An antibody Fv against the sulfurtransferase TusA

The surface that this antibody Fv covers on TusA, a sulfurtransferase from Alphaproteobacteria, is formed by a short loop and two helical stretches. It mixes nonpolar side chains with lysines on one stretch and acidic residues on the other.

Target sequence: MAIEIDTKGSNCPTPIIKTKMALKKMETGEEVRVETTDPASIVDFEEFCRATGNTLVESSEEAGVFVFIVRKTA

Starting Fv: VH: EVQLVQSGAEVKKPGSSVKVSCKASGGSFSETPFSWVRQAPGQGLEWMGAIIPILELANYAQKFQGRVTITADESTSTAYMELSSLRSEDTAVYYCARSSPGSSVLAYWGQGTLVTVSS VL: NFMLTQPHSVSESPGKTVTISCTRSSGNIGLSYVQWYQQRPGSAPTTVIYENNKRPSGVPDRFSGSIDSSSNSASLTISGLKTEDEADYYCQSHIGMGLTTVFGGGTKLTVL

The two are predicted to dock like this:
Amino acid sequence: MAIEIDTKGSNCPTPIIKTKMALKKMETGEEVRVETTDPASIVDFEEFCRATGNTLVESSEEAGVFVFIVRKTA
Amino acid sequence: EVQLVQSGAEVKKPGSSVKVSCKASGGSFSETPFSWVRQAPGQGLEWMGAIIPILELANYAQKFQGRVTITADESTSTAYMELSSLRSEDTAVYYCARSSPGSSVLAYWGQGTLVTVSS
Amino acid sequence: NFMLTQPHSVSESPGKTVTISCTRSSGNIGLSYVQWYQQRPGSAPTTVIYENNKRPSGVPDRFSGSIDSSSNSASLTISGLKTEDEADYYCQSHIGMGLTTVFGGGTKLTVL
Repeated sequence: MAIEIDTKGSNCPTPIIKTKMALKKMETGEEVRVETTDPASIVDFEEFCRATGNTLVESSEEAGVFVFIVRKTA
Repeated sequence: EVQLVQSGAEVKKPGSSVKVSCKASGGSFSETPFSWVRQAPGQGLEWMGAIIPILELANYAQKFQGRVTITADESTSTAYMELSSLRSEDTAVYYCARSSPGSSVLAYWGQGTLVTVSS
Repeated sequence: NFMLTQPHSVSESPGKTVTISCTRSSGNIGLSYVQWYQQRPGSAPTTVIYENNKRPSGVPDRFSGSIDSSSNSASLTISGLKTEDEADYYCQSHIGMGLTTVFGGGTKLTVL
């Protein structure tokens, strides 16, 4: 079951903070799907996953909405 | 609105450590990056590292990796930078700087703390 | 990591326009915001441009910023130069959540 977080309209670092809070409640191997509109989020999610040891499964964009899927692997 | 007040000037001997504090007032403390930036006499700005307190994530410039520790105490709204194994080249003004909410801009700067390293 | 390269110094006469460049060595400058800081001797830096092209309250509209993706660079433009604009200027950008931050080497602006 994927958790979904809508952070459209929010700026850095809010999408990352909400993702961190969700990951704390998740089991290893579970995924969270996050929607953003801040273009800085592309690099933010890459750095966040690298720094925390979690896996960025998807990073995509359509019509100014960015979608990230993060798998808890740390 | 947002103000950053740093601890006073320090004179240190080579080989010792210094810990500079930066007390924040106004705005949210935990959700924005705090950076430490130094400036040696006559030189440019040099980023040392940053922390985002709520994420408990700190990162350091490669040059300072292993010598610098940046921490934050949410209960006192104070960020700290500790630099160890001091050398004369570490003589500089040390600034703390903080982002605007929802931004990575270093919008707010402390007054600077002069650290002089001499024998 | 990346470097931001600025000219060491620039000069221009009062009333004229100056442009200070800031070139990023790697990574796409358009995926991160660029800030510009002014620093006078003995003082902490202050922001004159944030998020590529925005001015904080109190900064005159003769200060402007821009990004050029094709040259991977940012520019600070100051028109109608005044003697009070004489200062050091630094560009700054970041990677990710602002946990990796880079300053340019600084540009000394002299107003003749």

All structures and binding effects here are computed, not measured. Numbering runs sequentially along each chain and follows no antibody scheme. Each variant is built from and compared with the best design so far, called the reference. The first reference is the starting Fv, which cannot be placed reliably on the target.

With heavy-chain Gly102 to Asn and light-chain Met97 to Leu, the Fv is predicted to bind about as before. Asn102 hydrogen-bonds to target Thr14, while Leu97 rests against target Ile16 and Asp44, with a backbone hydrogen bond to the latter. There are no dependable starting contacts for comparison, and neither change is kept.

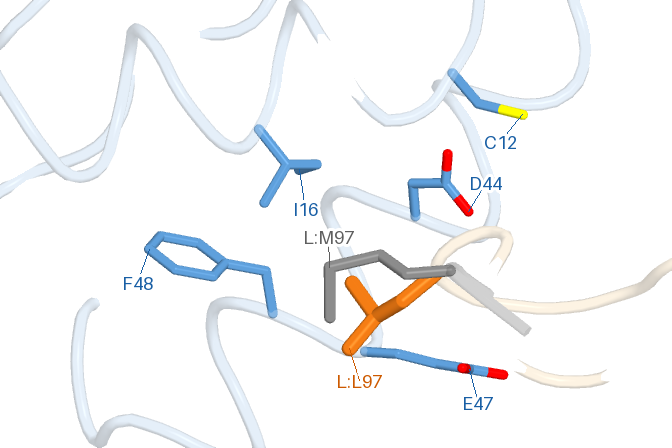
Light-chain Met97 to Leu near target Ile16, Asp44 and Phe48, with the old side chain gray, the new one orange and target residues blue. The close-ups each come from a single predicted structure, whose polar contacts are dashed; the text counts only contacts that most of the models share.

When heavy-chain Pro33 to Ile and Ile52 to Leu join light-chain Leu31 to Arg and Gly96 to Arg, binding is expected to increase greatly. Ile33 and Leu52 both settle against target Pro13, whose nonpolar ring suits aliphatic partners. Arg31 forms a salt bridge with target Glu61, and Arg96 lies along target Glu47. Both nonpolar contact and charge complementarity plausibly help, although no single change can be credited. This variant becomes the reference.

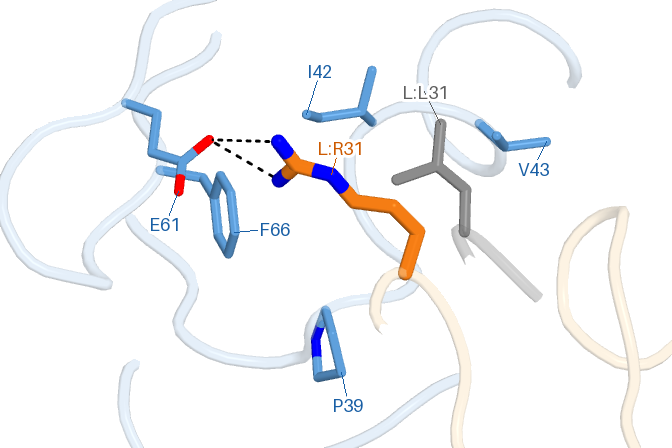
Light-chain Leu31 to Arg, with target Pro39, Val43 and Glu61.

With heavy-chain Gly102 to Arg and Ser103 to Arg, plus light-chain Ser32 to Arg, the Fv is predicted to bind less avidly. All three original residues only graze the target. Arg102 now engages target Ser10 and Asn11, and Arg32 pairs with target Asp44, but heavy-chain Ser104 loses its backbone hydrogen bond with target Cys12, and heavy-chain Glu31 leaves target Ile17. The bulky arginines may displace the third heavy-chain binding loop, CDR-H3. The reference stands.

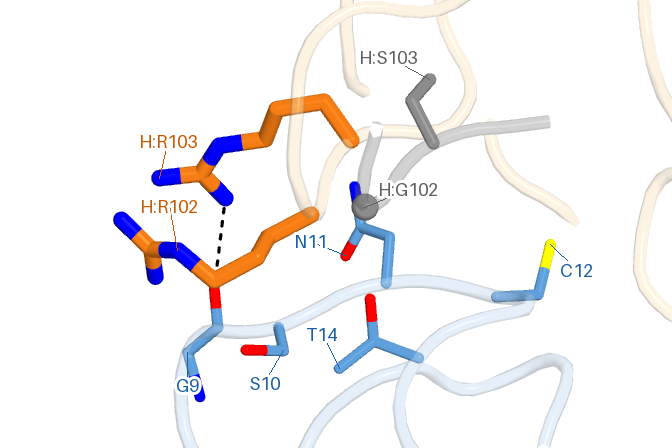
Heavy-chain Gly102 to Arg and Ser103 to Arg, with target Ser10, Asn11 and Cys12.

Versus the reference, heavy-chain Gly102 to Leu with light-chain Glu51 to Gln is modelled to bind worse. Glycine lightly contacts target Asn11, Cys12 and Thr14, whereas leucine brushes only Asn11. The hydrogen bond from Glu51 to target Asn11 also disappears, perhaps because an amide is a weaker acceptor than a carboxylate. Both changes are dropped.

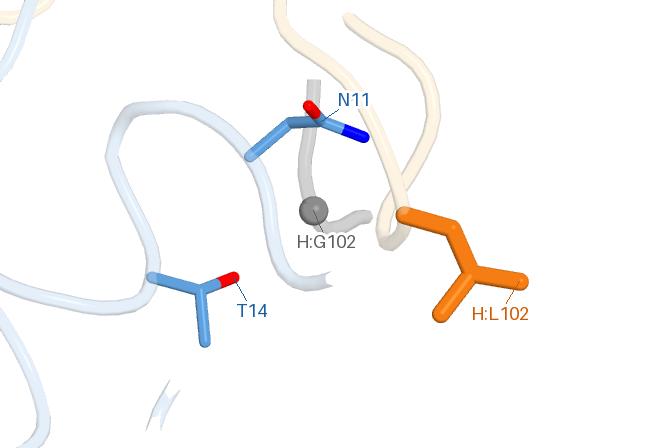
Heavy-chain Gly102 to Leu, with target Asn11 and Thr14.

Heavy-chain Gly102 to Thr with light-chain Arg96 to Tyr leaves a weaker predicted binder. Tyrosine still lies against target Glu47 but offers no positive charge, and threonine finds no lasting partner. Heavy-chain Ser104 again loses its backbone bond with target Cys12, while light-chain Met97 shifts from target Phe48 to Pro13. The reference is unchanged.

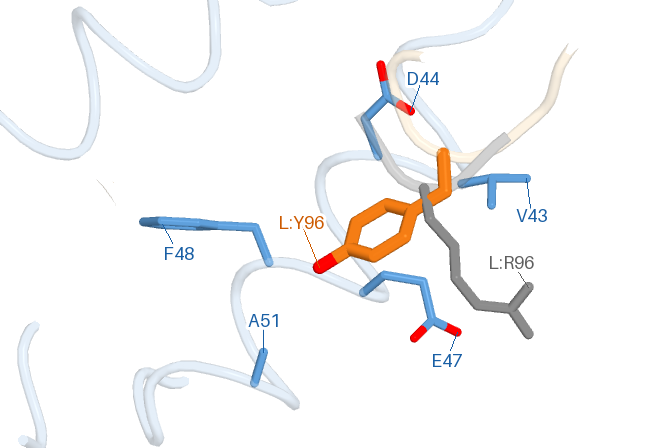
Light-chain Arg96 to Tyr, with target Asp44, Glu47 and Phe48.

For heavy-chain Ser30 to Ile and Leu57 to Met with light-chain Tyr33 to His, the prediction is, in a word, better. Position 30 stays off the target, and Met57 newly grazes target Ala51. His33 trades the tyrosine's contact with target Pro39 for faint ones with Asn11 and Asp38, and heavy-chain Glu31 loosens from target Ile17. These contacts do not explain the gain. All three changes pass into the new reference.

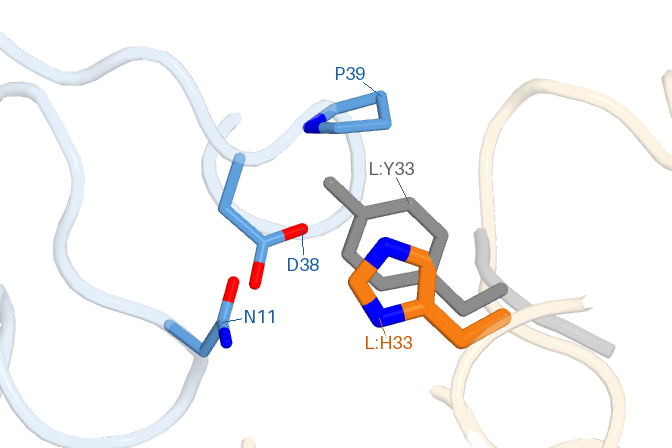
Light-chain Tyr33 to His, with target Asn11, Asp38 and Pro39.

Given heavy-chain Ser103 to Trp and light-chain Arg31 to Tyr, His33 to Tyr and Arg96 to Phe, the Fv is computed to bind less readily. Tryptophan gains contact with target Asn11, but position 31 gives up the backbone hydrogen bond that it makes with target Ala40 in this reference. Phe96 adds a backbone bond to target Asp44 yet cannot keep the arginine's salt bridge with Glu47. The losses seem to outweigh the gains, and the variant is set aside.

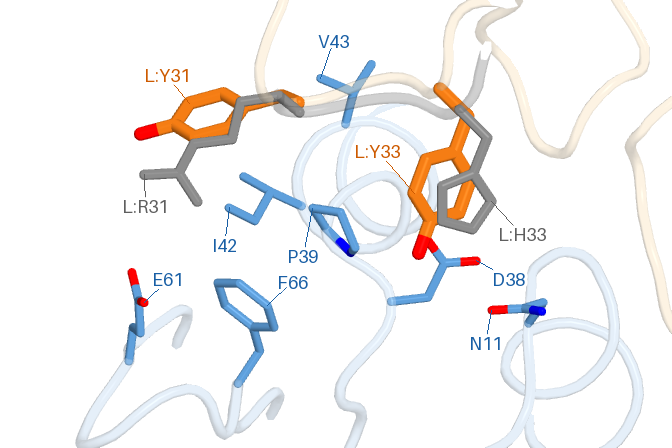
Light-chain Arg31 to Tyr and His33 to Tyr, with target Asn11, Pro39 and Glu61.

After heavy-chain Gly102 to Ser and Ser104 to Ile, binding is expected to decrease. Isoleucine preserves the backbone pairing with target Cys12 but lacks the hydroxyl that serine also offers to that residue's backbone, a likely cost. Heavy-chain Pro101 gains a backbone bond to target Thr14, while heavy-chain Leu55 parts from target Ile17. Neither change is retained.

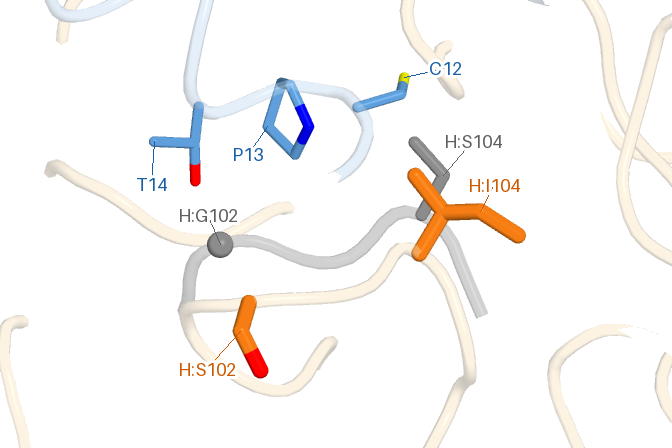
Heavy-chain Ser104 to Ile and Gly102 to Ser, with target Cys12, Pro13 and Thr14.

With heavy-chain Thr32 to Ser and light-chain Gly30 to Arg, the modelled Fv binds more avidly. Heavy-chain position 32 has no persistent target contact in either form, and light-chain position 30 only skims target Pro39 before and after. The contacts leave the improvement unexplained. This variant becomes the reference.

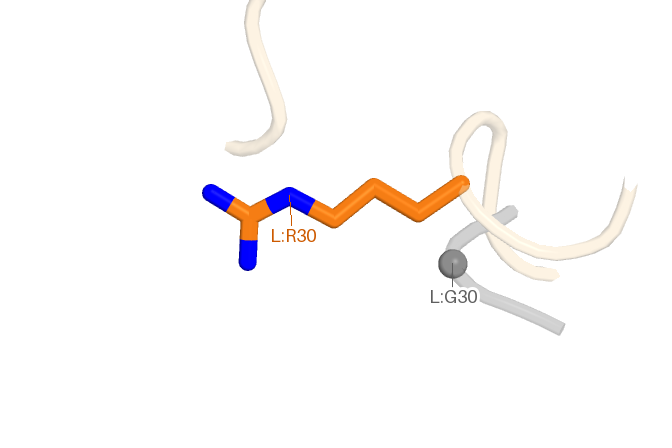
Light-chain Gly30 to Arg, with no target residue near enough to be drawn.

Against this reference, heavy-chain Ile33 to Leu and Leu55 to Ile with light-chain His33 to Leu and Glu51 to Asp is predicted to bind worse. Ile55 keeps the same target partners, Ile16, Ile17 and Lys20. Light-chain Leu33 stays against target Asn11, to which Asp51 now hydrogen-bonds. However, heavy-chain position 33 loses target Pro13, and heavy-chain Ile54 loses its backbone bond to Lys20. Despite some new packing nearby, the variant is not kept, which hints that side-chain shape matters as well as hydrophobicity.

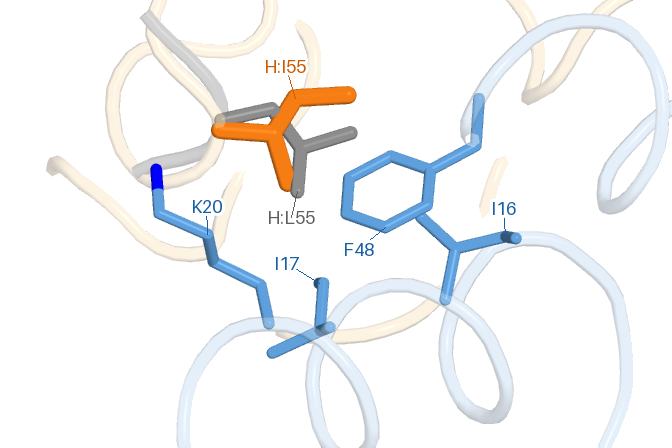
Heavy-chain Leu55 to Ile, with target Ile16, Ile17 and Lys20.

Heavy-chain Ser99 to Lys with Ser100 to Gly leaves a far weaker predicted binder. Neither serine holds the target directly. Lysine reaches the backbone of target Cys12, but heavy-chain Ser104 loses its hydrogen bonds there. The replaced serines may support the loop shape that presents Ser104, and both stay in the reference.

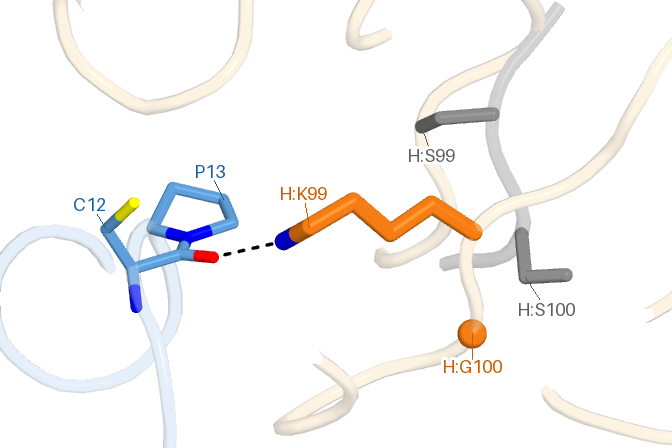
Heavy-chain Ser99 to Lys and Ser100 to Gly, with target Cys12 and Pro13.

For heavy-chain Ile33 to Phe and Ser104 to Gly with light-chain Arg31 to Lys and Met97 to Asn, the computed verdict is far worse. The Fv no longer has a reliable placement, so its new contacts are unknown. In the reference, which stands, Ile33 meets target Pro13, Ser104 bonds to target Cys12, and Met97 nestles among target Ile16, Asp44, Glu47 and Phe48. A short, polar asparagine probably fills that last site poorly, though the other changes may share the blame.

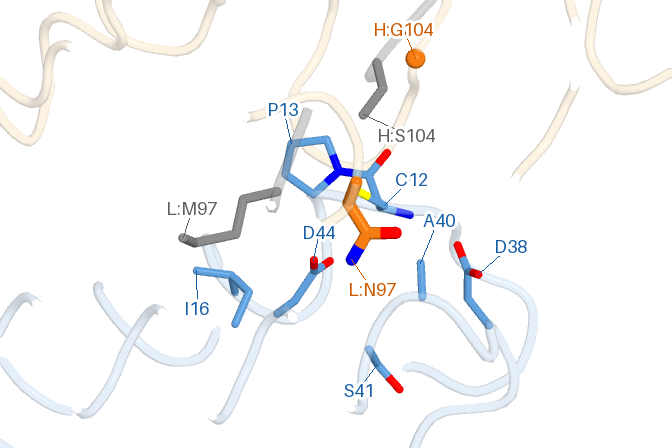
Light-chain Met97 to Asn and heavy-chain Ser104 to Gly, laid onto the reference pose, with target Cys12, Ile16 and Asp44.

Carrying heavy-chain Glu31 to Arg and Leu55 to Trp with light-chain Met97 to Lys, the Fv is predicted to bind far less readily. Again no trustworthy complex emerges. Glu31 only brushes target Ile17 in the reference, but the other two residues are closely engaged. Tryptophan may be too large for the leucine's place, and lysine would bring charge beside target Ile16 and Phe48. The variant is discarded.

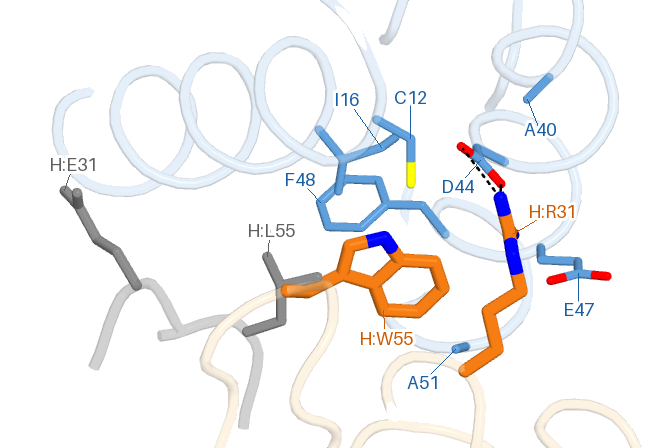
Heavy-chain Leu55 to Trp and Glu31 to Arg, with target Ile16, Asp44, Glu47 and Phe48.

With heavy-chain Gly102 to Leu and light-chain His33 to Thr, binding is expected to fall. Leucine keeps the glycine's backbone bond to target Thr14 and adds contact with Ile17, but the shorter threonine no longer reaches target Asn11. That loss, or reduced backbone freedom in CDR-H3, could be responsible. The reference remains.

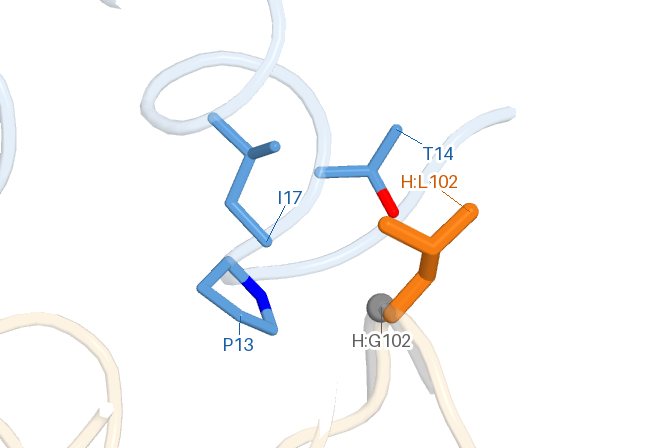
Heavy-chain Gly102 to Leu, with target Pro13, Thr14 and Ile17.

With heavy-chain Glu31 to Ile and light-chain Ile95 to Leu and Arg96 to Phe, the Fv is modelled to bind less avidly. Ile31 and heavy-chain Leu52 close on target Ile17 as heavy-chain Leu55 withdraws from it, and position 95 stays out of contact. Phenylalanine lies beside target Glu47 without the salt bridge, again suggesting that the charge matters. None of these changes is kept.

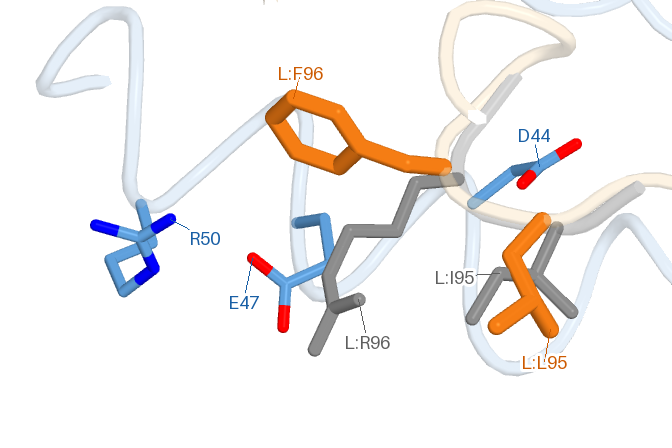
Light-chain Arg96 to Phe and Ile95 to Leu, with target Asp44, Glu47 and Arg50.

Versus the reference, the variant with light-chain His94 to Tyr, Arg96 to His and Met97 to Arg is predicted to bind far worse. It cannot be positioned with confidence. His94 has only a glancing contact with target Cys12, so the likelier causes are removal of the Arg96 salt bridge and a charge in the methionine's partly nonpolar site. The reference holds.

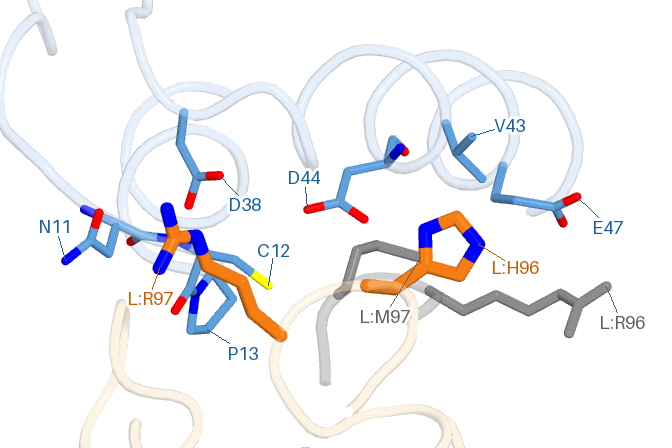
Light-chain Met97 to Arg and Arg96 to His, laid onto the reference pose, with target Pro13, Asp44 and Glu47.

The best design overall is therefore the reference completed by heavy-chain Thr32 to Ser and light-chain Gly30 to Arg. It also carries heavy-chain Ile30, Ile33, Leu52 and Met57 and light-chain Arg31, His33 and Arg96. Its interface is modelled with confidence, and it is predicted to bind far better than the starting Fv.

Final Fv: VH: EVQLVQSGAEVKKPGSSVKVSCKASGGSFIESIFSWVRQAPGQGLEWMGAILPILEMANYAQKFQGRVTITADESTSTAYMELSSLRSEDTAVYYCARSSPGSSVLAYWGQGTLVTVSS VL: NFMLTQPHSVSESPGKTVTISCTRSSGNIRRSHVQWYQQRPGSAPTTVIYENNKRPSGVPDRFSGSIDSSSNSASLTISGLKTEDEADYYCQSHIRMGLTTVFGGGTKLTVL

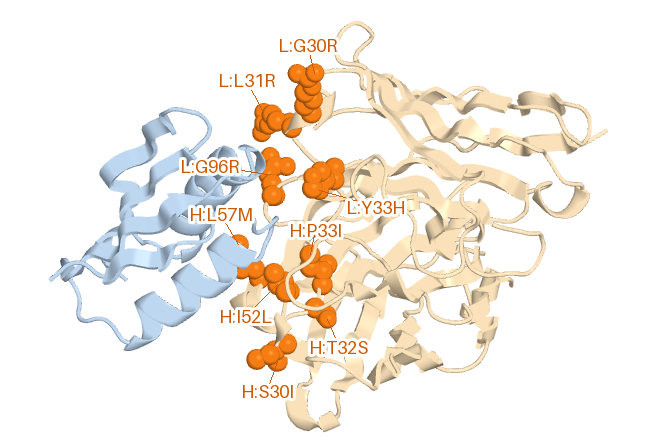
The final complex, with the target pale blue, the Fv pale orange and side chains that differ from the start as orange spheres.

The predictions favor aliphatic side chains on the target's nonpolar features: heavy-chain Ile33 and Leu52 at target Pro13, and heavy-chain Ile54 and Leu55 along the helix from target Ile16 to Met21. At the target loop they favor small CDR-H3 residues, with heavy-chain Gly102 bonding to target Thr14 and heavy-chain Ser104 offering both backbone and hydroxyl to target Cys12, while light-chain His33 meets target Asn11. On the acidic helix they favor a positive light-chain Arg96 opposite target Glu47, next to a flexible, nonpolar light-chain Met97 that reaches target Ile16 and Phe48.

They disfavor larger residues at heavy-chain 102 once this interface has formed, changes that disturb heavy-chain Ser104, aromatic replacements for light-chain Arg96, and polar or charged residues at light-chain 97. Because every variant combines several changes, these preferences are inferences from recurring patterns.